The target is a protein from Nocardiaceae that contains an Immunity protein 52 domain. Its binding site is a face of beta strands, bordered by loops and by a helical stretch rich in positive charge. The binder is a helical minibinder of 63 residues. All structures and binding effects described here are inferred by computation, not observed in experiments.

Target sequence: MIDLHAPTVIGYWHDRSQSVDRPRSAEDLAATTRAFLDTLAAIDPALVPELLLLGEHQSGHPADLSIEGLRRIYHRRKQDDPPSGSYVSGYSVHLVHPDHRQRQSVSFSVGATAGTNVVHVTLPRPEHAVGDASELLTARVGDAVLKAILDHWNATEAHWDLEKYSRPQRDLVLGKASSTSWTERREARKRWAKELQIGWETLIPPQVPLDRTLLPAVADIETVTAGTLVRLGDAPLDVDFEDILDLRRALGYPT

Starting binder sequence: SFEKQLEKLIEKFKYMPPDNSRIVDIMIKKIYDEVDYALDQGASEEEIEKILDKHEKNFKEEF

Predicted complex (target, then binder):
């Protein structure tokens, strides 16, 4: 199924403000998580419908999502650190929709002191978003969720993504992996990892050059504390890929 | 070799249910980021293999 992937709002960061000597505590992460979930509920309660804690064997279980309950969850979900002790791997927590067919989720891979931290909100599949659920796929909700990630987690990279936007871009940079050596694939992967991930809405960090003269006419630009938000029109599900290519050119990326 | 181990691990992610693809993309990115960091710091093949074992364990716990 070509378009099976639900839309996703993703925020990324490297928490270089915390050293291995002072990693974020489970208590701090739990408080941040609870506040973030409350913000999502305020945006639209359908973003956080009595979410279940994803456990072993891909099963969701009721869980105490108060600050104290989340603290205990985070303690149980600590990831193994590298043997060298050179950094802290952090925690991984998945909260999922009680109807397993909906596939909505809120995921946290946070508290790492090197490498990538991620918060990720999965929205309903477009083909299943009917009635009230279709509001979750609007520009209003998408922008609000992305901003909530920036506000609560201080993400330095963020975007609203759909497979039809991200896969062709990945293919431009990575090419056909089956015909190349591991070294060539690693180098291509490094180039891909250096790019901002571009979607309907993309955060451009302040240190990343952006040639505004190359932006597509549909681009709506907003300055926020974390940088510049670029929205490619008013319909997150209906971005013209040529507009994505214009933004890639504005960033100096391959097209 | 760790290259073969890495490729096998990535292949497991390709067979995940389609709706988990965003989570899988995040996990793949984290694996490559950590492996690249370790290689840039001169990590041995054994150290890379331990990194990959860690990620495989974490994958099983999340899915």

At the start, the binder's first helix rests on target Trp182, its second crosses the strands near target Val118 and His120, and its third reaches the loop around target Asp80. Each step mutates the baseline, meaning the best design so far.

Phenylalanine in place of the binder's Lys29 is predicted to be harmless. The lysine, in the second helix, only grazes target Thr116 and Ala193, so there may be little to lose. The variant cannot be placed reliably on the target, and the mutation is not kept.

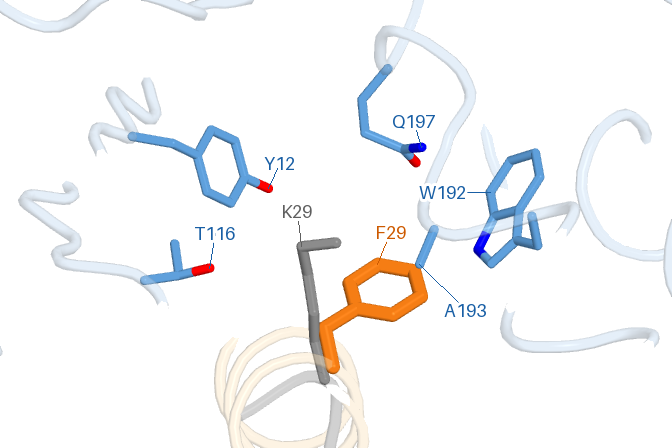
Phenylalanine (new side chain, orange) in place of Lys29 (old side chain, gray), with target residues including Thr116 and Ala193 in blue. The close-ups each come from a single predicted structure, whose polar contacts are dashed; a bond that most other predictions lack is treated as absent in the text.

Aspartate in place of Glu7, together with arginine in place of Lys30, leaves predicted binding about unchanged. In the first helix, position 7 trades a salt bridge with target Arg185 for a hydrogen bond to Trp182. In the second, the arginine keeps the lysine's hydrogen bond to the backbone of target Thr116, but lies against Ser109 instead of bonding to it. Both mutations conserve charge, which may explain why they are tolerated despite a shift in the binder's position. The baseline stays.

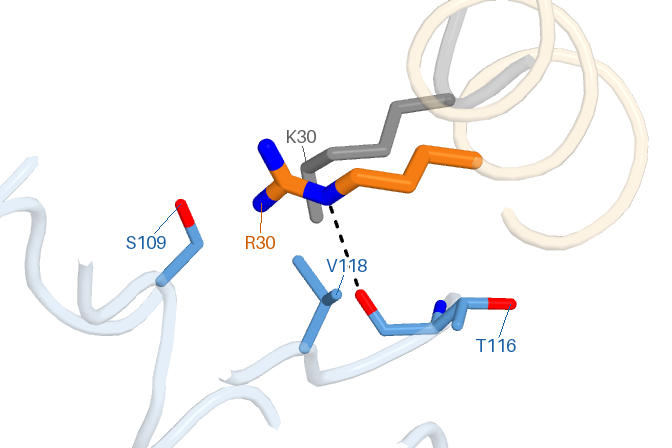
Arginine in place of Lys30, with target Ser109, Thr116 and Val118.

Valine in place of Lys54, in the binder's third helix, is predicted to be harmless. The lysine touches target Asp80 and hydrogen-bonds to Ser89. Valine's side chain cannot make that bond, but it sits against target Asp80 and Pro82 as the binder shifts. The gains and losses seem to cancel, and the baseline keeps its lysine.

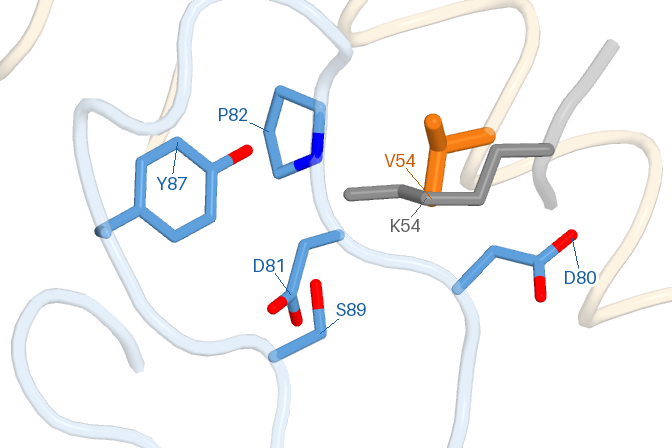
Valine in place of Lys54, with target Asp80, Pro82 and Ser89.

With lysine in place of Glu7 and leucine in place of Lys57, the design is predicted to bind more weakly. The original residues form salt bridges with target Arg185 and Asp80, respectively. Reversing one charge and removing the other plausibly costs those pairings, but the variant's position is uncertain and neither mutation can be blamed alone. Both are dropped.

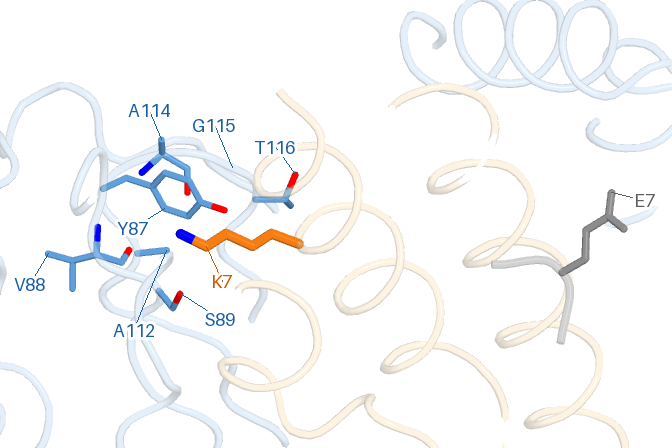
Lysine in place of Glu7, with the variant laid onto the earlier design's pose and target Tyr87, Ser89 and Thr116 among the residues drawn.

The next step puts arginine in place of Glu3 and valine in place of Arg22, and predicted binding is essentially unchanged. Binder Glu3 leans on target Trp182, while binder Arg22 lies over target Thr8 and Ile10 and pairs with Asp161. Valine cannot form that salt bridge, and without a dependable structure the lack of a penalty goes unexplained. Neither mutation is retained.

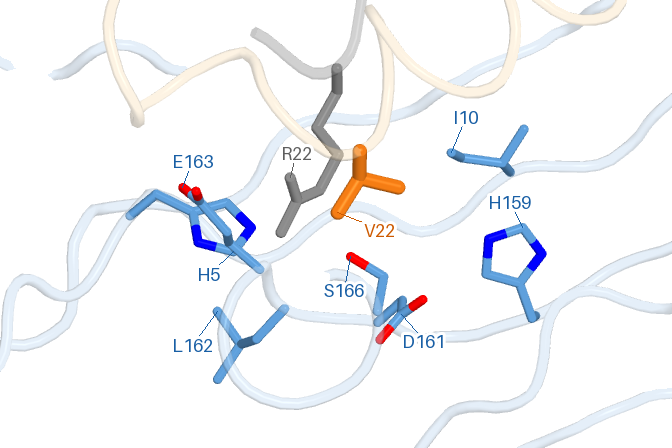
Valine in place of Arg22, with target Ile10, Asp161 and Glu163.

Asparagine in place of Asp19 is predicted to be harmless. From the loop before the binder's second helix, the aspartate forms salt bridges with target Arg103 and Arg125, whereas the neutral amide merely touches Arg103 in a shifted complex. The charge appears dispensable, perhaps because water competes for such pairings at a protein's surface. The baseline is unaltered.

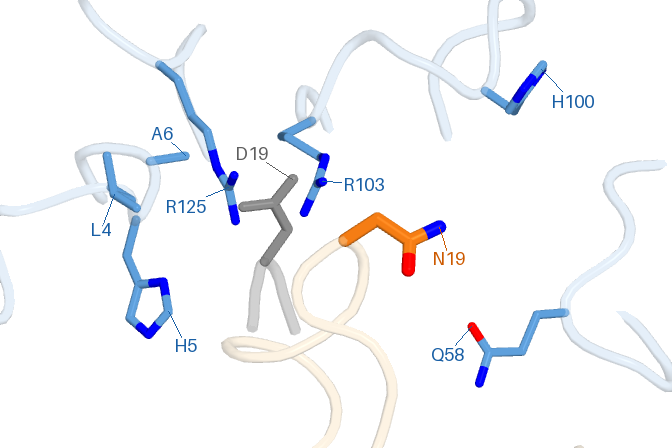
Asparagine in place of Asp19, with target Arg103 and Arg125.

Glutamate in place of Met16 and arginine in place of Asn58 together leave predicted binding much the same. Loop position 16 has no lasting contact in either form. In the third helix, position 58 gives up a hydrogen bond to target Gln79, though it still touches that residue, and bonds to target Ser109 instead. This looks like an even exchange, and it is not carried forward.

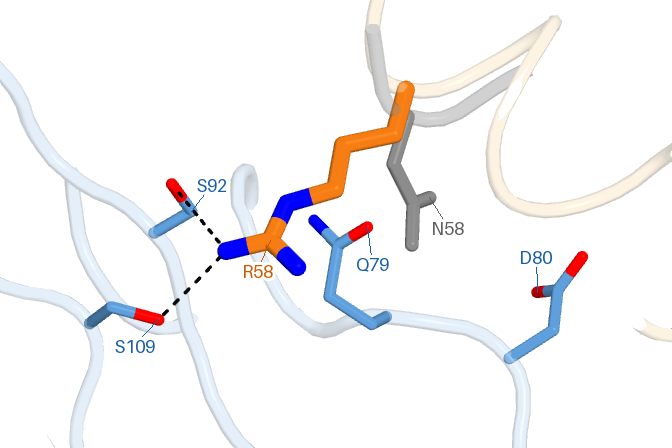
Arginine in place of Asn58, with target Gln79 and Ser109.

Asparagine in place of Arg22, combined with valine in place of Lys50, is predicted to be harmless. The asparagine replaces the arginine's salt bridge with hydrogen bonds to target Thr8 and the backbone of Ala6 and Asp161. The valine reaches target Pro82, where the lysine had no steady partner. However, the binder shifts and its Glu34 lets go of target Tyr87, possibly offsetting these gains. The baseline holds.

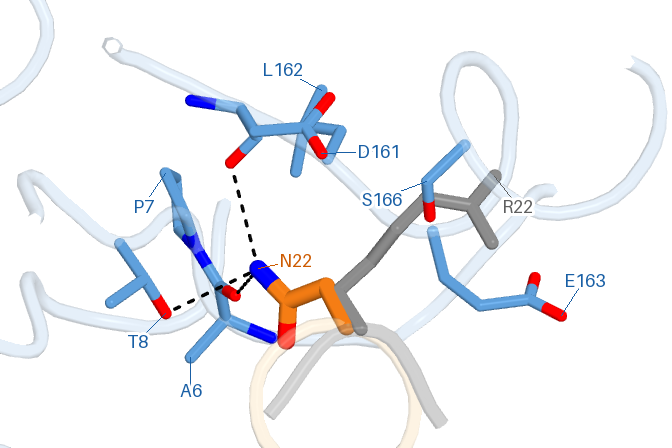
Asparagine in place of Arg22, with the old binder laid onto the new pose beside target Ala6, Thr8 and Asp161.

With tyrosine in place of Glu62, near the end of the binder's third helix, predicted binding is roughly unchanged. The glutamate hydrogen-bonds to target Ser92 and His94. Tyrosine still bonds to and lies against His94, and its backbone bonds to target Gln58, so it seems to do a comparable job. The starting design remains the baseline.

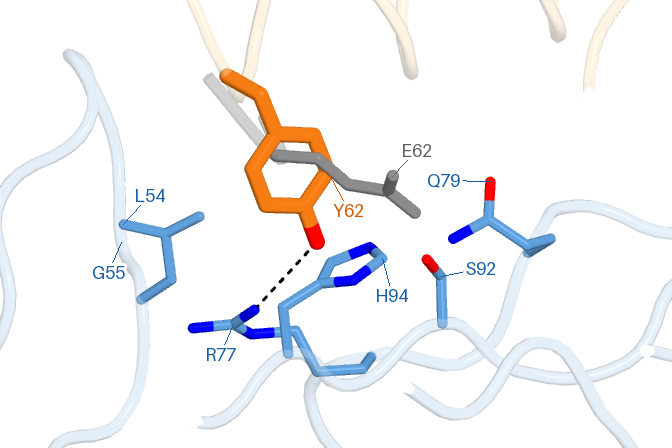
Tyrosine in place of Glu62, with target Ser92 and His94.

Methionine in place of Phe2, along with phenylalanine in place of Asp19, is predicted to be harmless. In the baseline, binder Phe2 rests on target Trp182 and binder Asp19 pairs with target Arg103 and Arg125. The new contacts are too uncertain to describe, though the result again suggests that position 19 need not be charged. The pair is set aside.

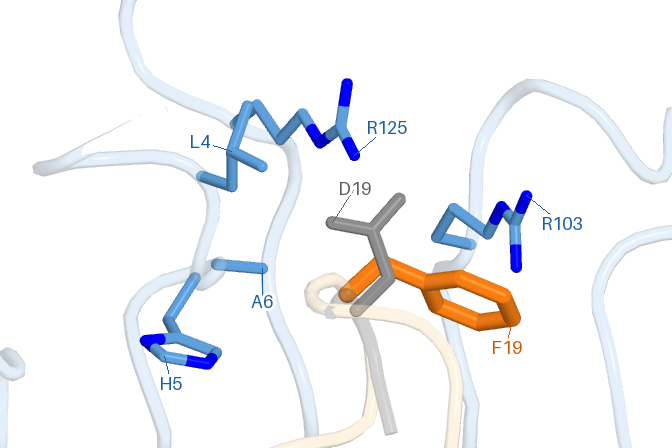
Phenylalanine in place of Asp19, with the variant laid onto the earlier design's pose beside target Arg103 and Arg125.

Given methionine in place of Ile26 and threonine in place of Tyr32, both in the second helix, the design is predicted to bind far more tightly. The isoleucine touches only target Val118, whereas the methionine spreads across Ser107, Ser109, Val118 and His120 on the target's strands. Its longer, unbranched side chain can probably follow that surface more closely. Position 32 moves from target Arg189 to Trp182.

The binder also resettles, bringing its Met16 onto target Gln58 and moving its Ile23 from target His120 to Leu54, while salt bridges to target Arg125 and Arg170 disappear. Better packing may outweigh those losses, though the credit cannot be divided between the mutations. Both enter the new baseline.

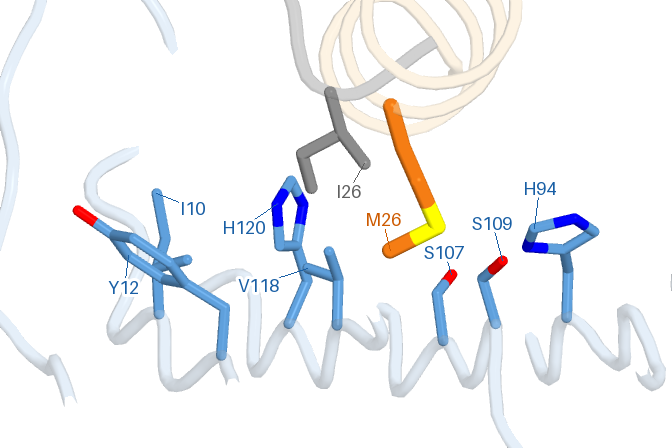
Methionine in place of Ile26, with target Ser107, Ser109, Val118 and His120.

Phenylalanine in place of Asp36 is predicted to be very harmful. In the current baseline, this second-helix aspartate forms a salt bridge with target Arg189. The ring instead lies against target Arg186 and Lys190, and the binder adopts a different pose. This positive patch probably needs an opposite charge, which an aromatic ring cannot supply. The aspartate stays.

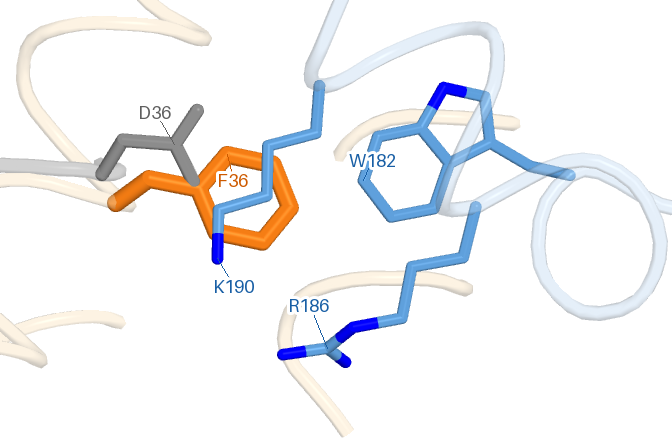
Phenylalanine in place of Asp36, with the old binder laid onto the new pose beside target Trp182, Arg186 and Lys190.

With alanine in place of Tyr15 and glutamate in place of Leu39, predicted binding is reduced. The first-helix tyrosine only brushes target Gln58, and alanine makes no steady contact. In the second helix, the glutamate turns the leucine's packing against target Arg186 into a salt bridge. Yet the binder shifts, separating its Leu6, Met16 and Ile23 from target Trp182, Gln58 and Leu54, respectively. Added charge pairing apparently fails to repay the lost packing, although either mutation could be responsible. Neither is kept.

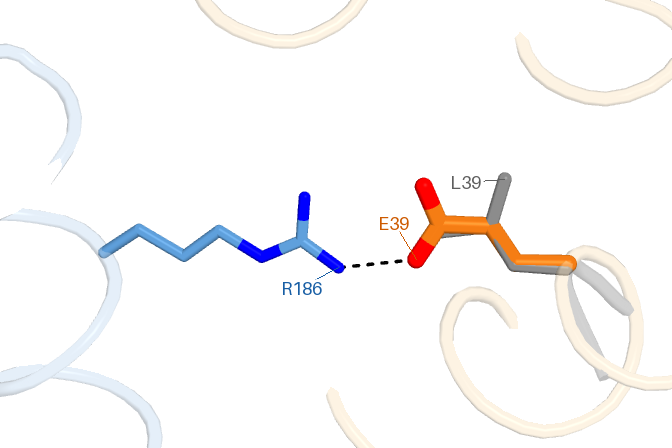
Glutamate in place of Leu39, with the old binder laid onto the new pose beside target Arg186.

Isoleucine in place of Lys54 and leucine in place of Glu62 together reduce predicted binding greatly. In this baseline, binder Lys54 lies along the target loop from Asp80 to Pro82 and hydrogen-bonds to Ser89 and the Asp80 backbone. Binder Glu62 touches target Arg77, bonds to Gln79 and makes a backbone-to-backbone bond with Glu56.

The variant has no trustworthy placement, but losing side-chain hydrogen bonds at both positions is a plausible cause. Valine at 54 and tyrosine at 62 were each tolerated in the starting design, so the penalty may depend on the combination or on the newer pose. The baseline stands.

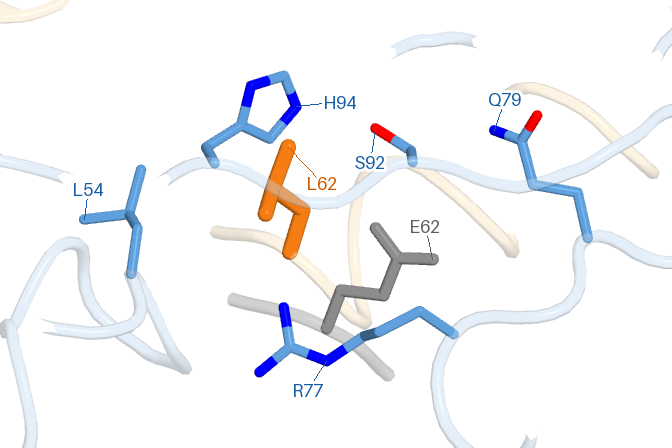
Leucine in place of Glu62, with target Arg77, Gln79 and His94.

Phenylalanine in place of Asn20 is predicted to be very helpful. The asparagine, in the loop before the binder's second helix, hardly reaches target Leu54, while the ring settles against both Leu54 and Val96. Covering these hydrophobic strand residues likely accounts for the gain. Elsewhere, binder Lys29 and Asp33 gain contacts with target Thr116 and Gly115, respectively, and binder Phe63 loses a backbone bond to target Gln58. The mutation joins the baseline.

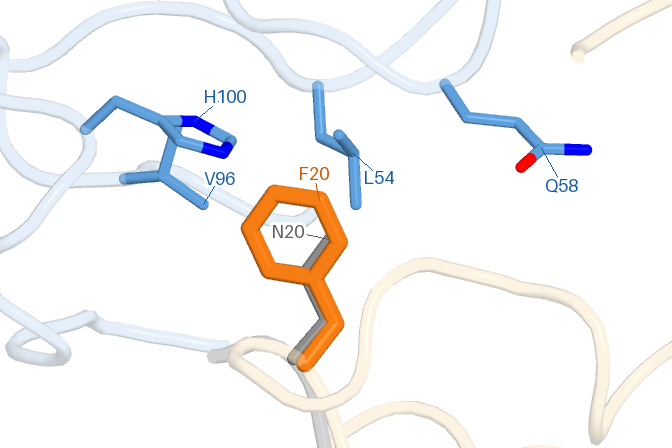
Phenylalanine in place of Asn20, with target Leu54, Gln58, Val96 and His100.

The best design overall carries phenylalanine in place of Asn20, methionine in place of Ile26 and threonine in place of Tyr32. It is predicted to bind far more tightly than the starting design, and its interface is modelled with confidence.

Final binder sequence: SFEKQLEKLIEKFKYMPPDFSRIVDMMIKKITDEVDYALDQGASEEEIEKILDKHEKNFKEEF

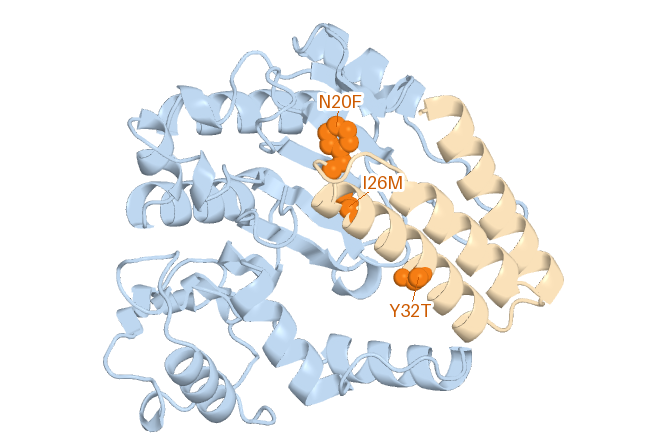
The whole final complex, with the target in pale blue, the binder in pale orange and the side chains that differ from the start as orange spheres.

Against this target, the predictions favor fuller hydrophobic coverage of the strands: an aromatic ring at binder position 20 for target Leu54 and Val96, and a long, flexible side chain at 26 for the surface around target Val118 and His120. The evidence for methionine at 26 comes paired with threonine at 32, which joins binder Phe2 and Leu6 around target Trp182.

Around that core, the predictions favor keeping polar partners. These are an acidic residue at binder position 36 facing target Arg186 and Arg189 and, less certainly, the charges of binder Glu7 and Lys57 and hydrogen-bonding side chains at 54 and 62. Binder positions 19 and 22 appear permissive, at least in the starting design. The changes to avoid are an aromatic ring at 36, aliphatic residues at 54 and 62 together, lysine at 7 with leucine at 57, and alanine at 15 with glutamate at 39.